# Reshaping a nanobody against a histidine kinase domain

A methionine sat in the middle of the helical site, with leucines and alanines around it and charged residues toward the edges. It belonged to the target, a signal transduction histidine kinase dimerisation/phosphoacceptor domain-containing protein from a Gemmatimonadaceae bacterium.

Target sequence: MVDSRNDESAGDCEERIAKFQQLAARLQHDINSPLTALLAEAQMLALDERLPEVHSADVEQIVELARRVAAVVRELDSLRGEVAPA

Starting nanobody: QVQLVESGGGLVQAGGSLRLSCTASGRTSNIIAAAWFRQAPGKERDRVSAIIFVGGSTWYHDSVKGRFTISRDNAKNTVYLQMNSLKPEDTAVYYCAALAPENGNIENLTWYWGQGTQVTVSS

Predicted structure:
């Protein structure tokens, strides 16, 4: 006989997983929005030929750090259950 | 990839107006910012105006502030530069540029450029 606790526990577990996946998707969106604006502003500044050369390396580093943060945030895809069926 | 086509350039008298258009095709849903640049013969390419799509912030070079307005129409995938009170010093080739991720991920942003459109302002 299948224990009714096992059926309820499996359903509760699936519900908690879905909520974590929803949280992960929301956090990705909430972080990526300002991060996209940061990358856009930094990339625009890097193209400004009036940027003093002494600051060019700093702007490049800001872009690189922001790109690294974006890659880390993208790792949340695995928590969202983005698994190809095949 | 994103392809950009500028239009609206031409010859205009000083004090006149022109509206430049930059229409994007390809993977346009990923464009996050656009800018207009200009380059006169023998001069460096200057950023004229820019717009960041998230939040809608705009930027203008001091020499065009109050005369030029950048705007966009998302439905048409088009960015505009309204140029009023044109001066002979505004004579240049105007380039549209768009910032977009190459693979859809914001960590891989790349600039895409149009071919340019000539604006000539006669005195």
């Amino acid at each position: 006989m299948v224990d009714s606790r096992n059926d309820e526990s499996a359903g509760d577990c699936e519900e908690r997983i879905a909520k974590f996946q929803q949280l992960a998707a929301r956090l990705q969106h909430d972080i990526n929005s300002p991060l996209t604006a940061l990358l856009a502003e930094a990339q625009m500044l890097a193209l400004d030929e009036r940027l003093p050369e002494v600051h060019s390396a700093d702007v490049e580093q800001i872009v690189e750090l922001a790109r690294r943060v974006a890659a880390v945030v993208r790792e949340l895809d695995s928590l969202r259950g983005e698994v190809a069926p095949a | 990839q994103v392809q950009l086509v500028e239009s609206g350039g031409g010859l205009v008298q000083a004090g006149g107006s022109l509206r430049l258009s930059c229409t994007a095709s390809g993977r346009t849903s990923n464009i996050i910012a656009a800018a207009w640049f200009r380059q006169a013969p023998g001069k460096e390419r200057d950023r004229v105006s820019a717009i960041i799509f998230v939040g809608g912030s705009t930027w203008y070079h001091d020499s065009v502030k109050g005369r030029f307005t950048i705007s966009r129409d998302n439905a048409k995938n088009t960015v505009y530069l309204q140029m009023n009170s044109l001066k002979p010093e505004d004579t240049a080739v105007y380039y549209c540029a768009a910032l977009a991720p190459e693979n859809g991920n914001i960590e891989n942003l790349t600039w895409y450029w149009g071919q340019g459109t000539q604006v000539t302002v006669s005195s």

All structures and outcomes here came from a computational model, so they are plausible predictions that no experiment has checked. Numbering is sequential along each chain and follows no antibody scheme.

At the start, that methionine, Met44, lay against the binder's Arg47, Ala50 and Trp111, while CDR3 reached across to the target's Arg67 and Arg74. Each step altered the working design, meaning the best one so far.

## Step 1: E107Q and L109T

The CDR3 changes E107Q and L109T were predicted to be harmless but no improvement, and were not kept. Gln107 retained the backbone hydrogen bond to target Arg67 but, being neutral, lost the salt bridge to target Arg74. Thr109 exchanged leucine's contact with target Leu39 for hydrogen bonds to target Gln43 and Arg67. A loss and a gain may have cancelled.

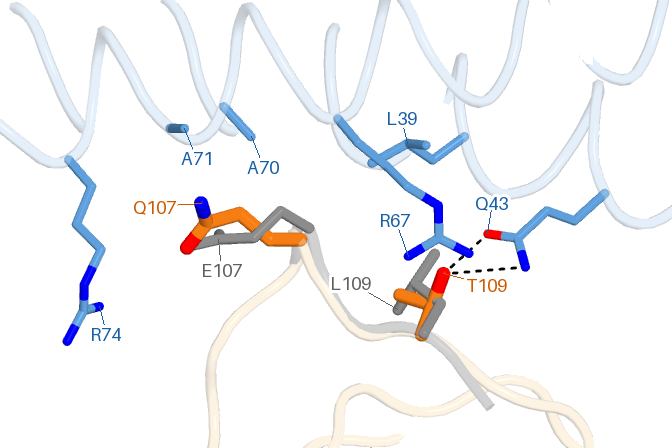
E107Q and L109T beside target Leu39, Gln43, Arg67 and Arg74, with old side chains gray, new ones orange and target residues blue. These views use one predicted model apiece and draw its polar contacts as dashes; the description keeps to bonds found in a majority of the models.

## Step 2: I106N and W111M

Pairing I106N with W111M in CDR3 was predicted to be harmful. Ile106 had covered a largely nonpolar target patch around Leu35, Leu39 and Ala70, and Trp111 had rested on target Met44 and Leu47. The variant could not be placed reliably. A polar amide probably suited that patch poorly, but either change could have been responsible, and both were dropped.

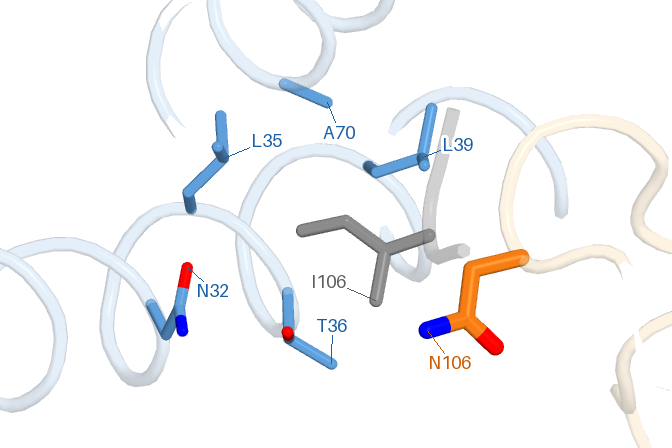
I106N with target Asn32, Leu35, Thr36, Leu39 and Ala70.

## Step 3: E102L and N105K

E102L and N105K, also in CDR3, came out neutral in the prediction and were left behind. Neither glutamate nor leucine at 102 held a lasting contact with the target. Lys105 lay against target Arg74 as the asparagine had, bringing like charges together without an evident net cost.

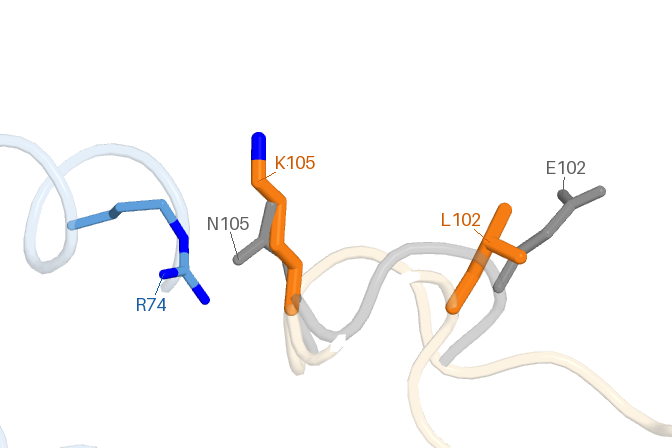
N105K and E102L, shown with target Arg74.

## Step 4: A34Y and I52N

A34Y in CDR1 and I52N in CDR2 were predicted to be harmless, though the verdict was doubtful because the variant's position on the target was uncertain. Ala34 had grazed target Met44, and Ile52 had leaned on target Ala40 and Glu41. With no dependable new contacts to compare, the result went unexplained. The working design stayed as it was.

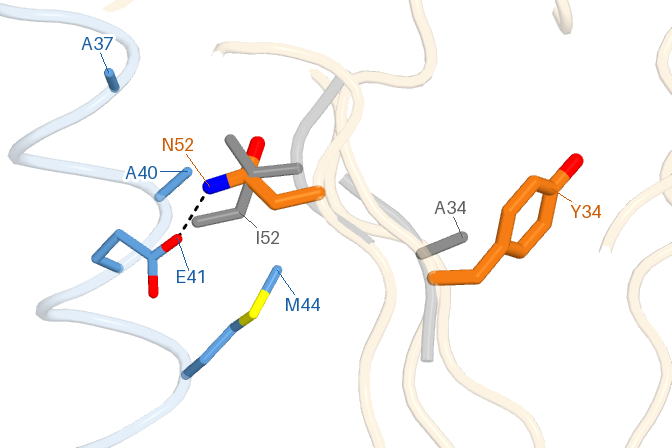
I52N and A34Y near target Ala37, Ala40, Glu41 and Met44.

## Step 5: V54I and L109I

The prediction for V54I in CDR2 with L109I in CDR3 was neutral, and neither was adopted. Valine at 54 had only brushed target Ser33, and isoleucine merely extended that light touch to Thr36. Ile109 kept target Leu39, reached Gln43 and made a backbone hydrogen bond to Arg67, yet these additions brought no net benefit.

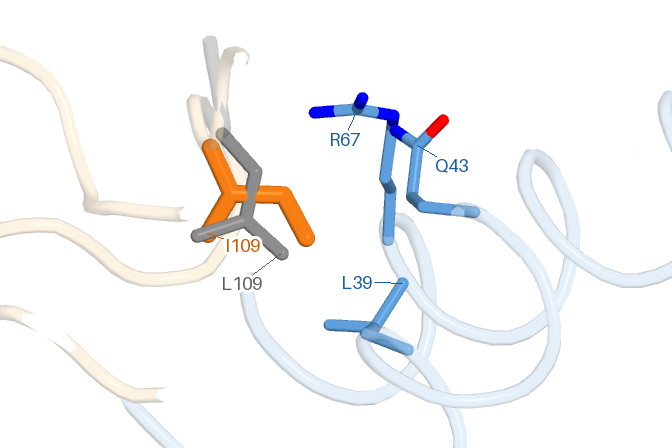
L109I among target Leu39, Gln43 and Arg67.

## Step 6: L109T

On its own, L109T was predicted to be helpful, and it entered the working design. The nonpolar contact with target Leu39 gave way to a side-chain hydrogen bond to Gln43 and a backbone one to Arg67. Isoleucine had made that backbone bond too, so threonine's hydroxyl or smaller size may have been the difference. The result also suggested that E107Q had offset this gain in step 1.

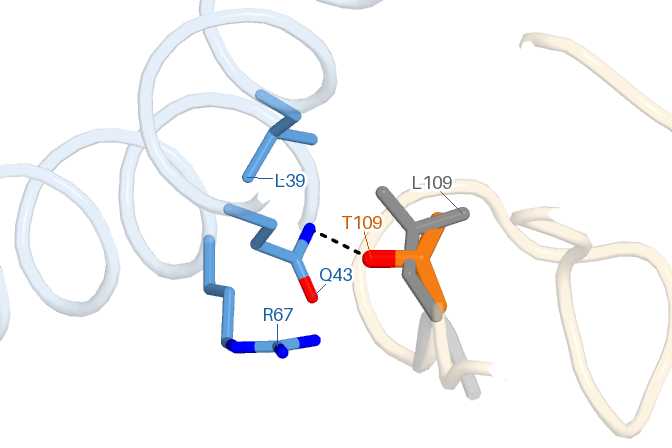
L109T with target Leu39, Gln43 and Arg67.

## Step 7: I106L and W111S

Together, I106L and W111S were predicted to be very helpful, and both were carried forward. Leu106 stayed on the target's Leu35, Leu39 and Ala70, trading Asn32 for Thr36. Trp111 had covered target Gln43, Met44 and Leu47 and hydrogen-bonded to the Gln43 backbone, whereas serine scarcely reached Leu47.

Binder Thr109 lost its side-chain bond to target Gln43, but the framework engaged a target loop more closely: binder Phe37 met target Asp48, and binder Arg45 paired backbone to backbone with target Glu49. Removing the bulky indole may have let the nanobody settle differently, although neither change was tested alone.

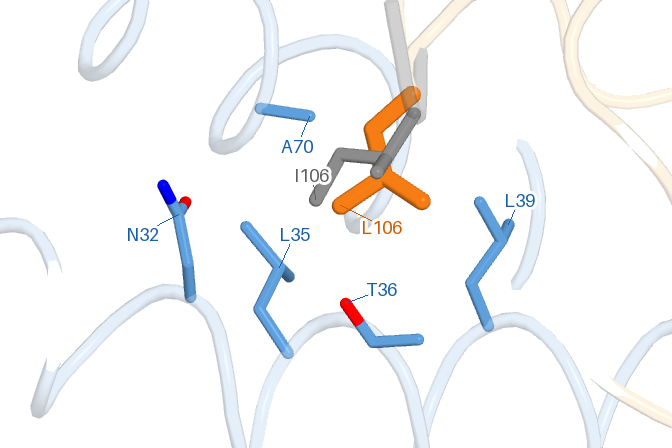
I106L against target Asn32, Leu35, Thr36, Leu39 and Ala70.

## Step 8: I32E and A34L

The CDR1 pair I32E and A34L was predicted to be harmful and was discarded. Ile32 had touched target Thr36 and Ala40, but glutamate held only Thr36. Leu34, despite its size, made no more of target Met44 than alanine had. A carboxylate beside a fairly nonpolar surface was one plausible cost, and crowding at 34 another.

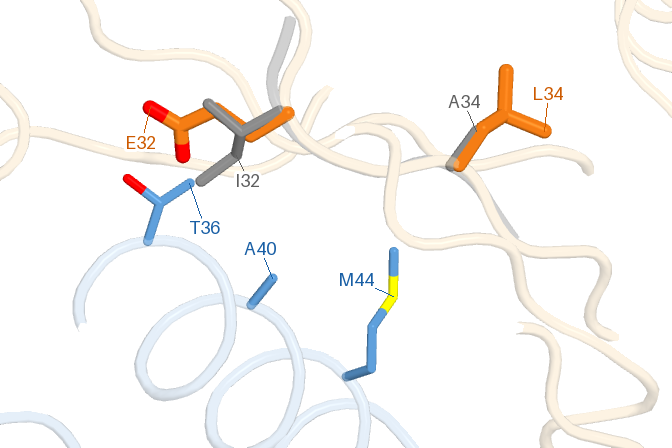
I32E and A34L beside target Thr36, Ala40 and Met44.

## Step 9: E107K

Reversing a CDR3 charge with E107K was predicted to be very harmful, so glutamate stayed. It had lain along the target's Arg67, Ala71 and Arg74, with a backbone hydrogen bond to Arg67 and a salt bridge to Arg74. Lysine made only glancing contact, and the binder's Leu106 and Thr109 lost interactions too. Repulsion from the arginines probably loosened this whole stretch of loop.

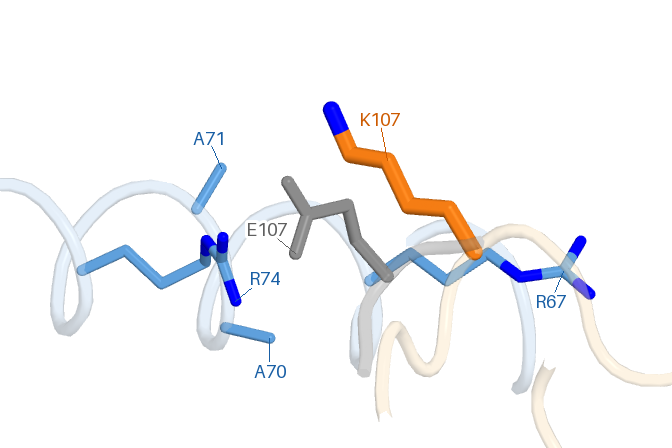
E107K facing target Arg67, Ala70, Ala71 and Arg74.

## Step 10: A33F and S111M

A33F in CDR1 and S111M in CDR3 were rejected as strongly harmful in the prediction. Both turned faint contacts into firm ones, Phe33 on target Ala40 and Met44, and Met111 on target Leu47. However, binder Phe37 left target Asp48, and the backbone pairing with target Glu49 broke. The added bulk may have propped the framework away from that loop.

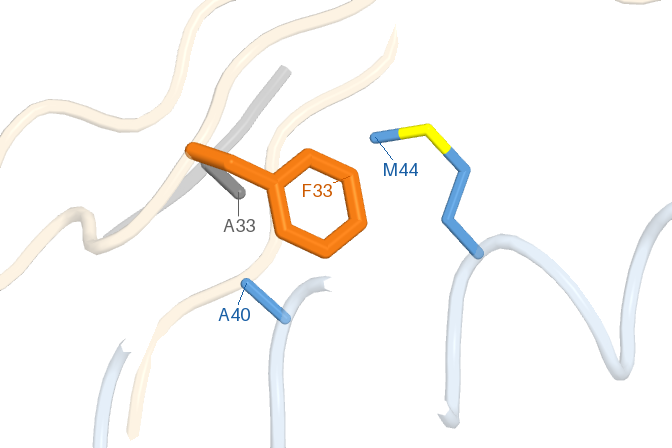
A33F next to target Ala40 and Met44.

## Step 11: A33K and L106P

Combining A33K with L106P was predicted to be very harmful, and neither was retained. Ala33 had skimmed target Ala40 and Met44 while Leu106 occupied the nonpolar patch, but no trustworthy arrangement emerged for their replacements. Proline could have distorted CDR3, or lysine could have forced a charge against nonpolar surface.

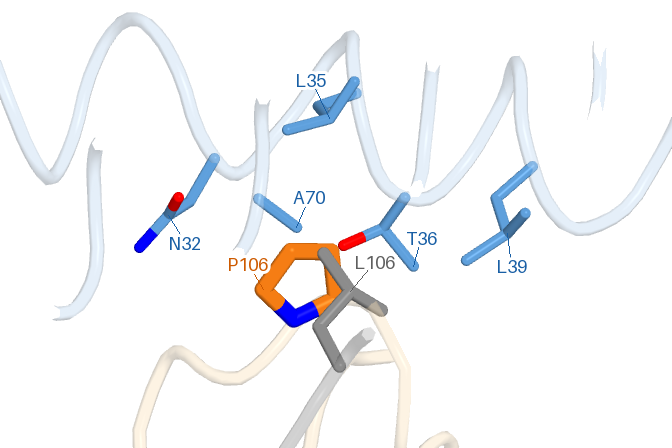
L106P with target Asn32, Leu35, Thr36, Leu39 and Ala70.

## Step 12: S111R

The single change S111R was predicted to be harmful and was set aside. Arginine made fuller contact with target Leu47 than serine had, but brought its charge near target Arg67. Binder Leu106 also came away from target Leu35, Leu39 and Ala70, suggesting that charge or bulk at 111 had shifted CDR3.

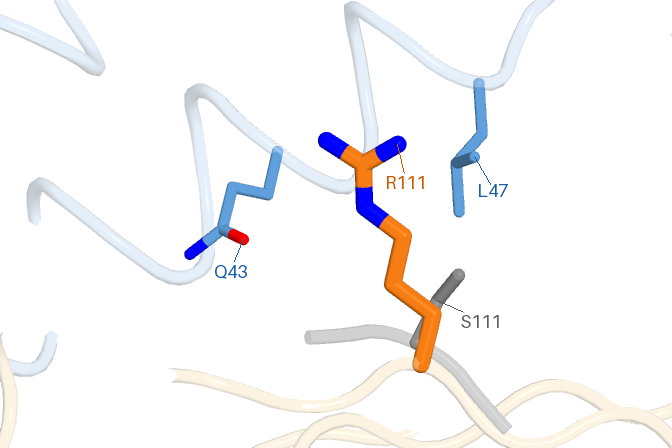
S111R beside target Gln43 and Leu47.

## Step 13: I52V and N108M

A harmful effect was predicted for I52V in CDR2 with N108M in CDR3, leaving the working design unchanged. Valine kept isoleucine's contacts with target Ala37, Ala40 and Glu41, while Met108 lost only asparagine's faint touch on target Arg67. Binder Ser57 even gained a hydrogen bond to target Glu41. The contacts did not explain the decline.

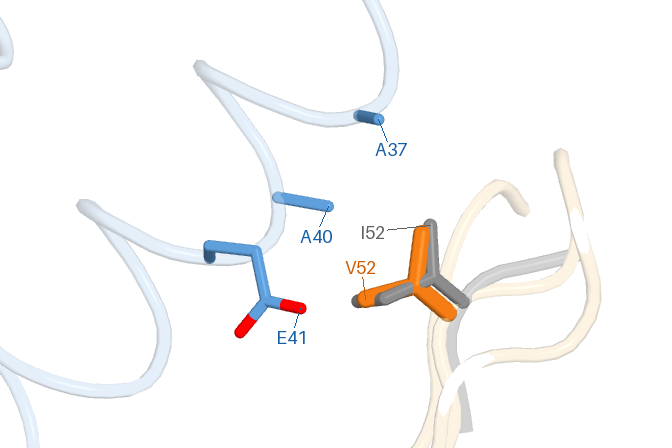
I52V against target Ala37, Ala40 and Glu41.

## Step 14: N105L and L106F

The adjacent changes N105L and L106F were predicted to be severely harmful and went no further. Residue 105 moved from target Arg74 to Asn32 and Thr36. Phe106 still covered the nonpolar patch and made a backbone hydrogen bond to target Arg67, but binder Glu107 lost its own hold on that arginine and on target Ala71. The loop seemed to accommodate the new side chains at the glutamate's expense.

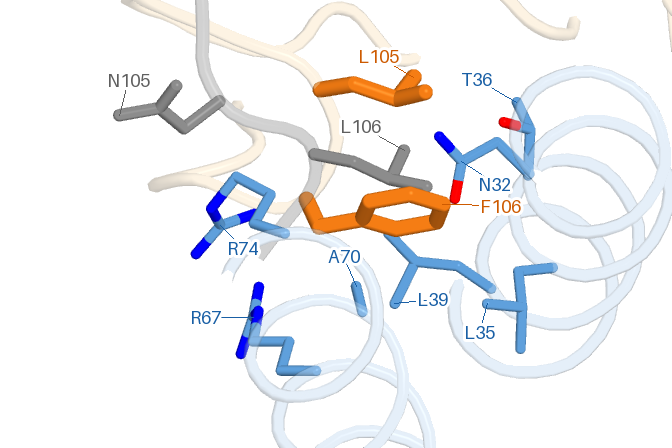
L106F and N105L among target Asn32, Thr36, Leu39, Arg67 and Arg74.

## Step 15: T110R

T110R in CDR3 was predicted to be harmless, with no gain to carry forward. Threonine had only just reached target Gln43, and arginine found no stable partner on the target. The position probably faced solvent, where a long charged side chain costs little.

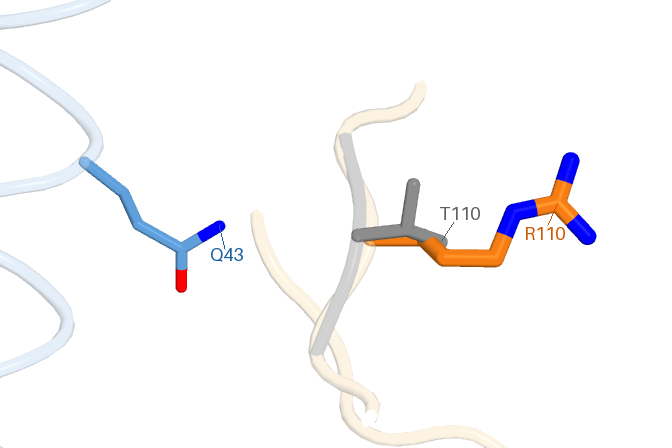
T110R, shown with target Gln43.

## Step 16: N105Y and L106D

N105Y with L106D was predicted to be very harmful, and the pair was dropped. Tyr105 kept just a trace of asparagine's contact with target Arg74. Asp106 formed a salt bridge to that arginine but abandoned the target's Leu35, Thr36, Leu39 and Ala70, and binder Glu107 lost its backbone bond to target Arg67. The new ion pair apparently could not replace leucine's nonpolar burial.

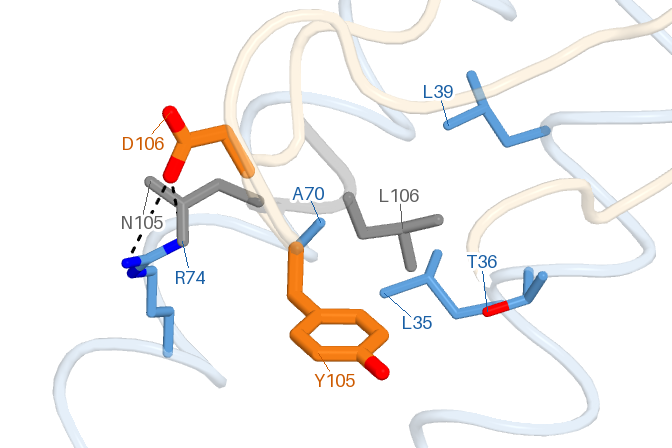
L106D and N105Y with target Leu35, Thr36, Leu39, Ala70 and Arg74.

## Step 17: I32S and N105Y

I32S in CDR1 with N105Y in CDR3 was predicted to be helpful, and both joined the working design. Ser32 touched target Thr36 and Ala40 more lightly than isoleucine had. Tyr105 kept the contact with target Arg74 and extended to Pro85. Aromatic rings sit well against arginine and proline, which could account for the gain, but the serine's share was not separated.

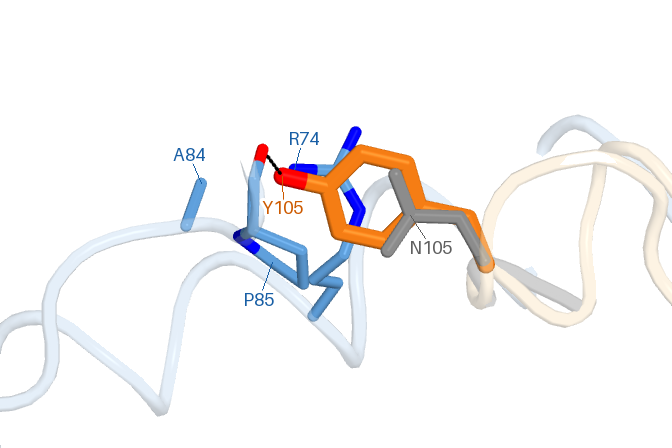
N105Y beside target Arg74, Ala84 and Pro85.

## The final design and what this target wants

The best design came from step 17 and carried I32S, N105Y, I106L, L109T and W111S. It was predicted to be far better than the start, with moderate confidence in its interface.

Final sequence: QVQLVESGGGLVQAGGSLRLSCTASGRTSNISAAAWFRQAPGKERDRVSAIIFVGGSTWYHDSVKGRFTISRDNAKNTVYLQMNSLKPEDTAVYYCAALAPENGYLENTTSYWGQGTQVTVSS

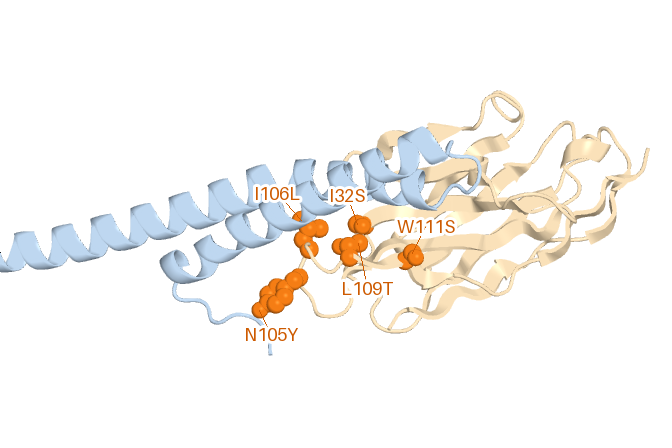
The whole final complex, with the target pale blue, the binder pale orange and side chains that differ from the start as orange spheres.

The predictions favored a CDR3 anchored by an aliphatic side chain at 106, leucine in the best design, on the target's Leu35, Thr36, Leu39 and Ala70. Beside it they favored glutamate at 107 against target Arg67 and Arg74, and a small polar threonine at 109 near target Gln43. Serine at 111, tyrosine at 105 and serine at 32 were each favored only as part of a pair.

The rest of the modelled interface relied on the binder's nonpolar Ala35, Phe37, Ile52 and Leu99 around target Ala40 and Met44. Framework residues 44 to 47 met the target loop from Asp48 to Arg50, with binder Asp46 forming a salt bridge to target Arg50. Of these binder positions, only 52 was varied.

The predictions argued against positive charge at 107 or 111. Less directly, through paired changes, they disfavored polar, proline or aromatic residues at 106 and large ones at 33. Added local contact tended not to pay when it came with a weaker hold by Leu106, Glu107 or the framework.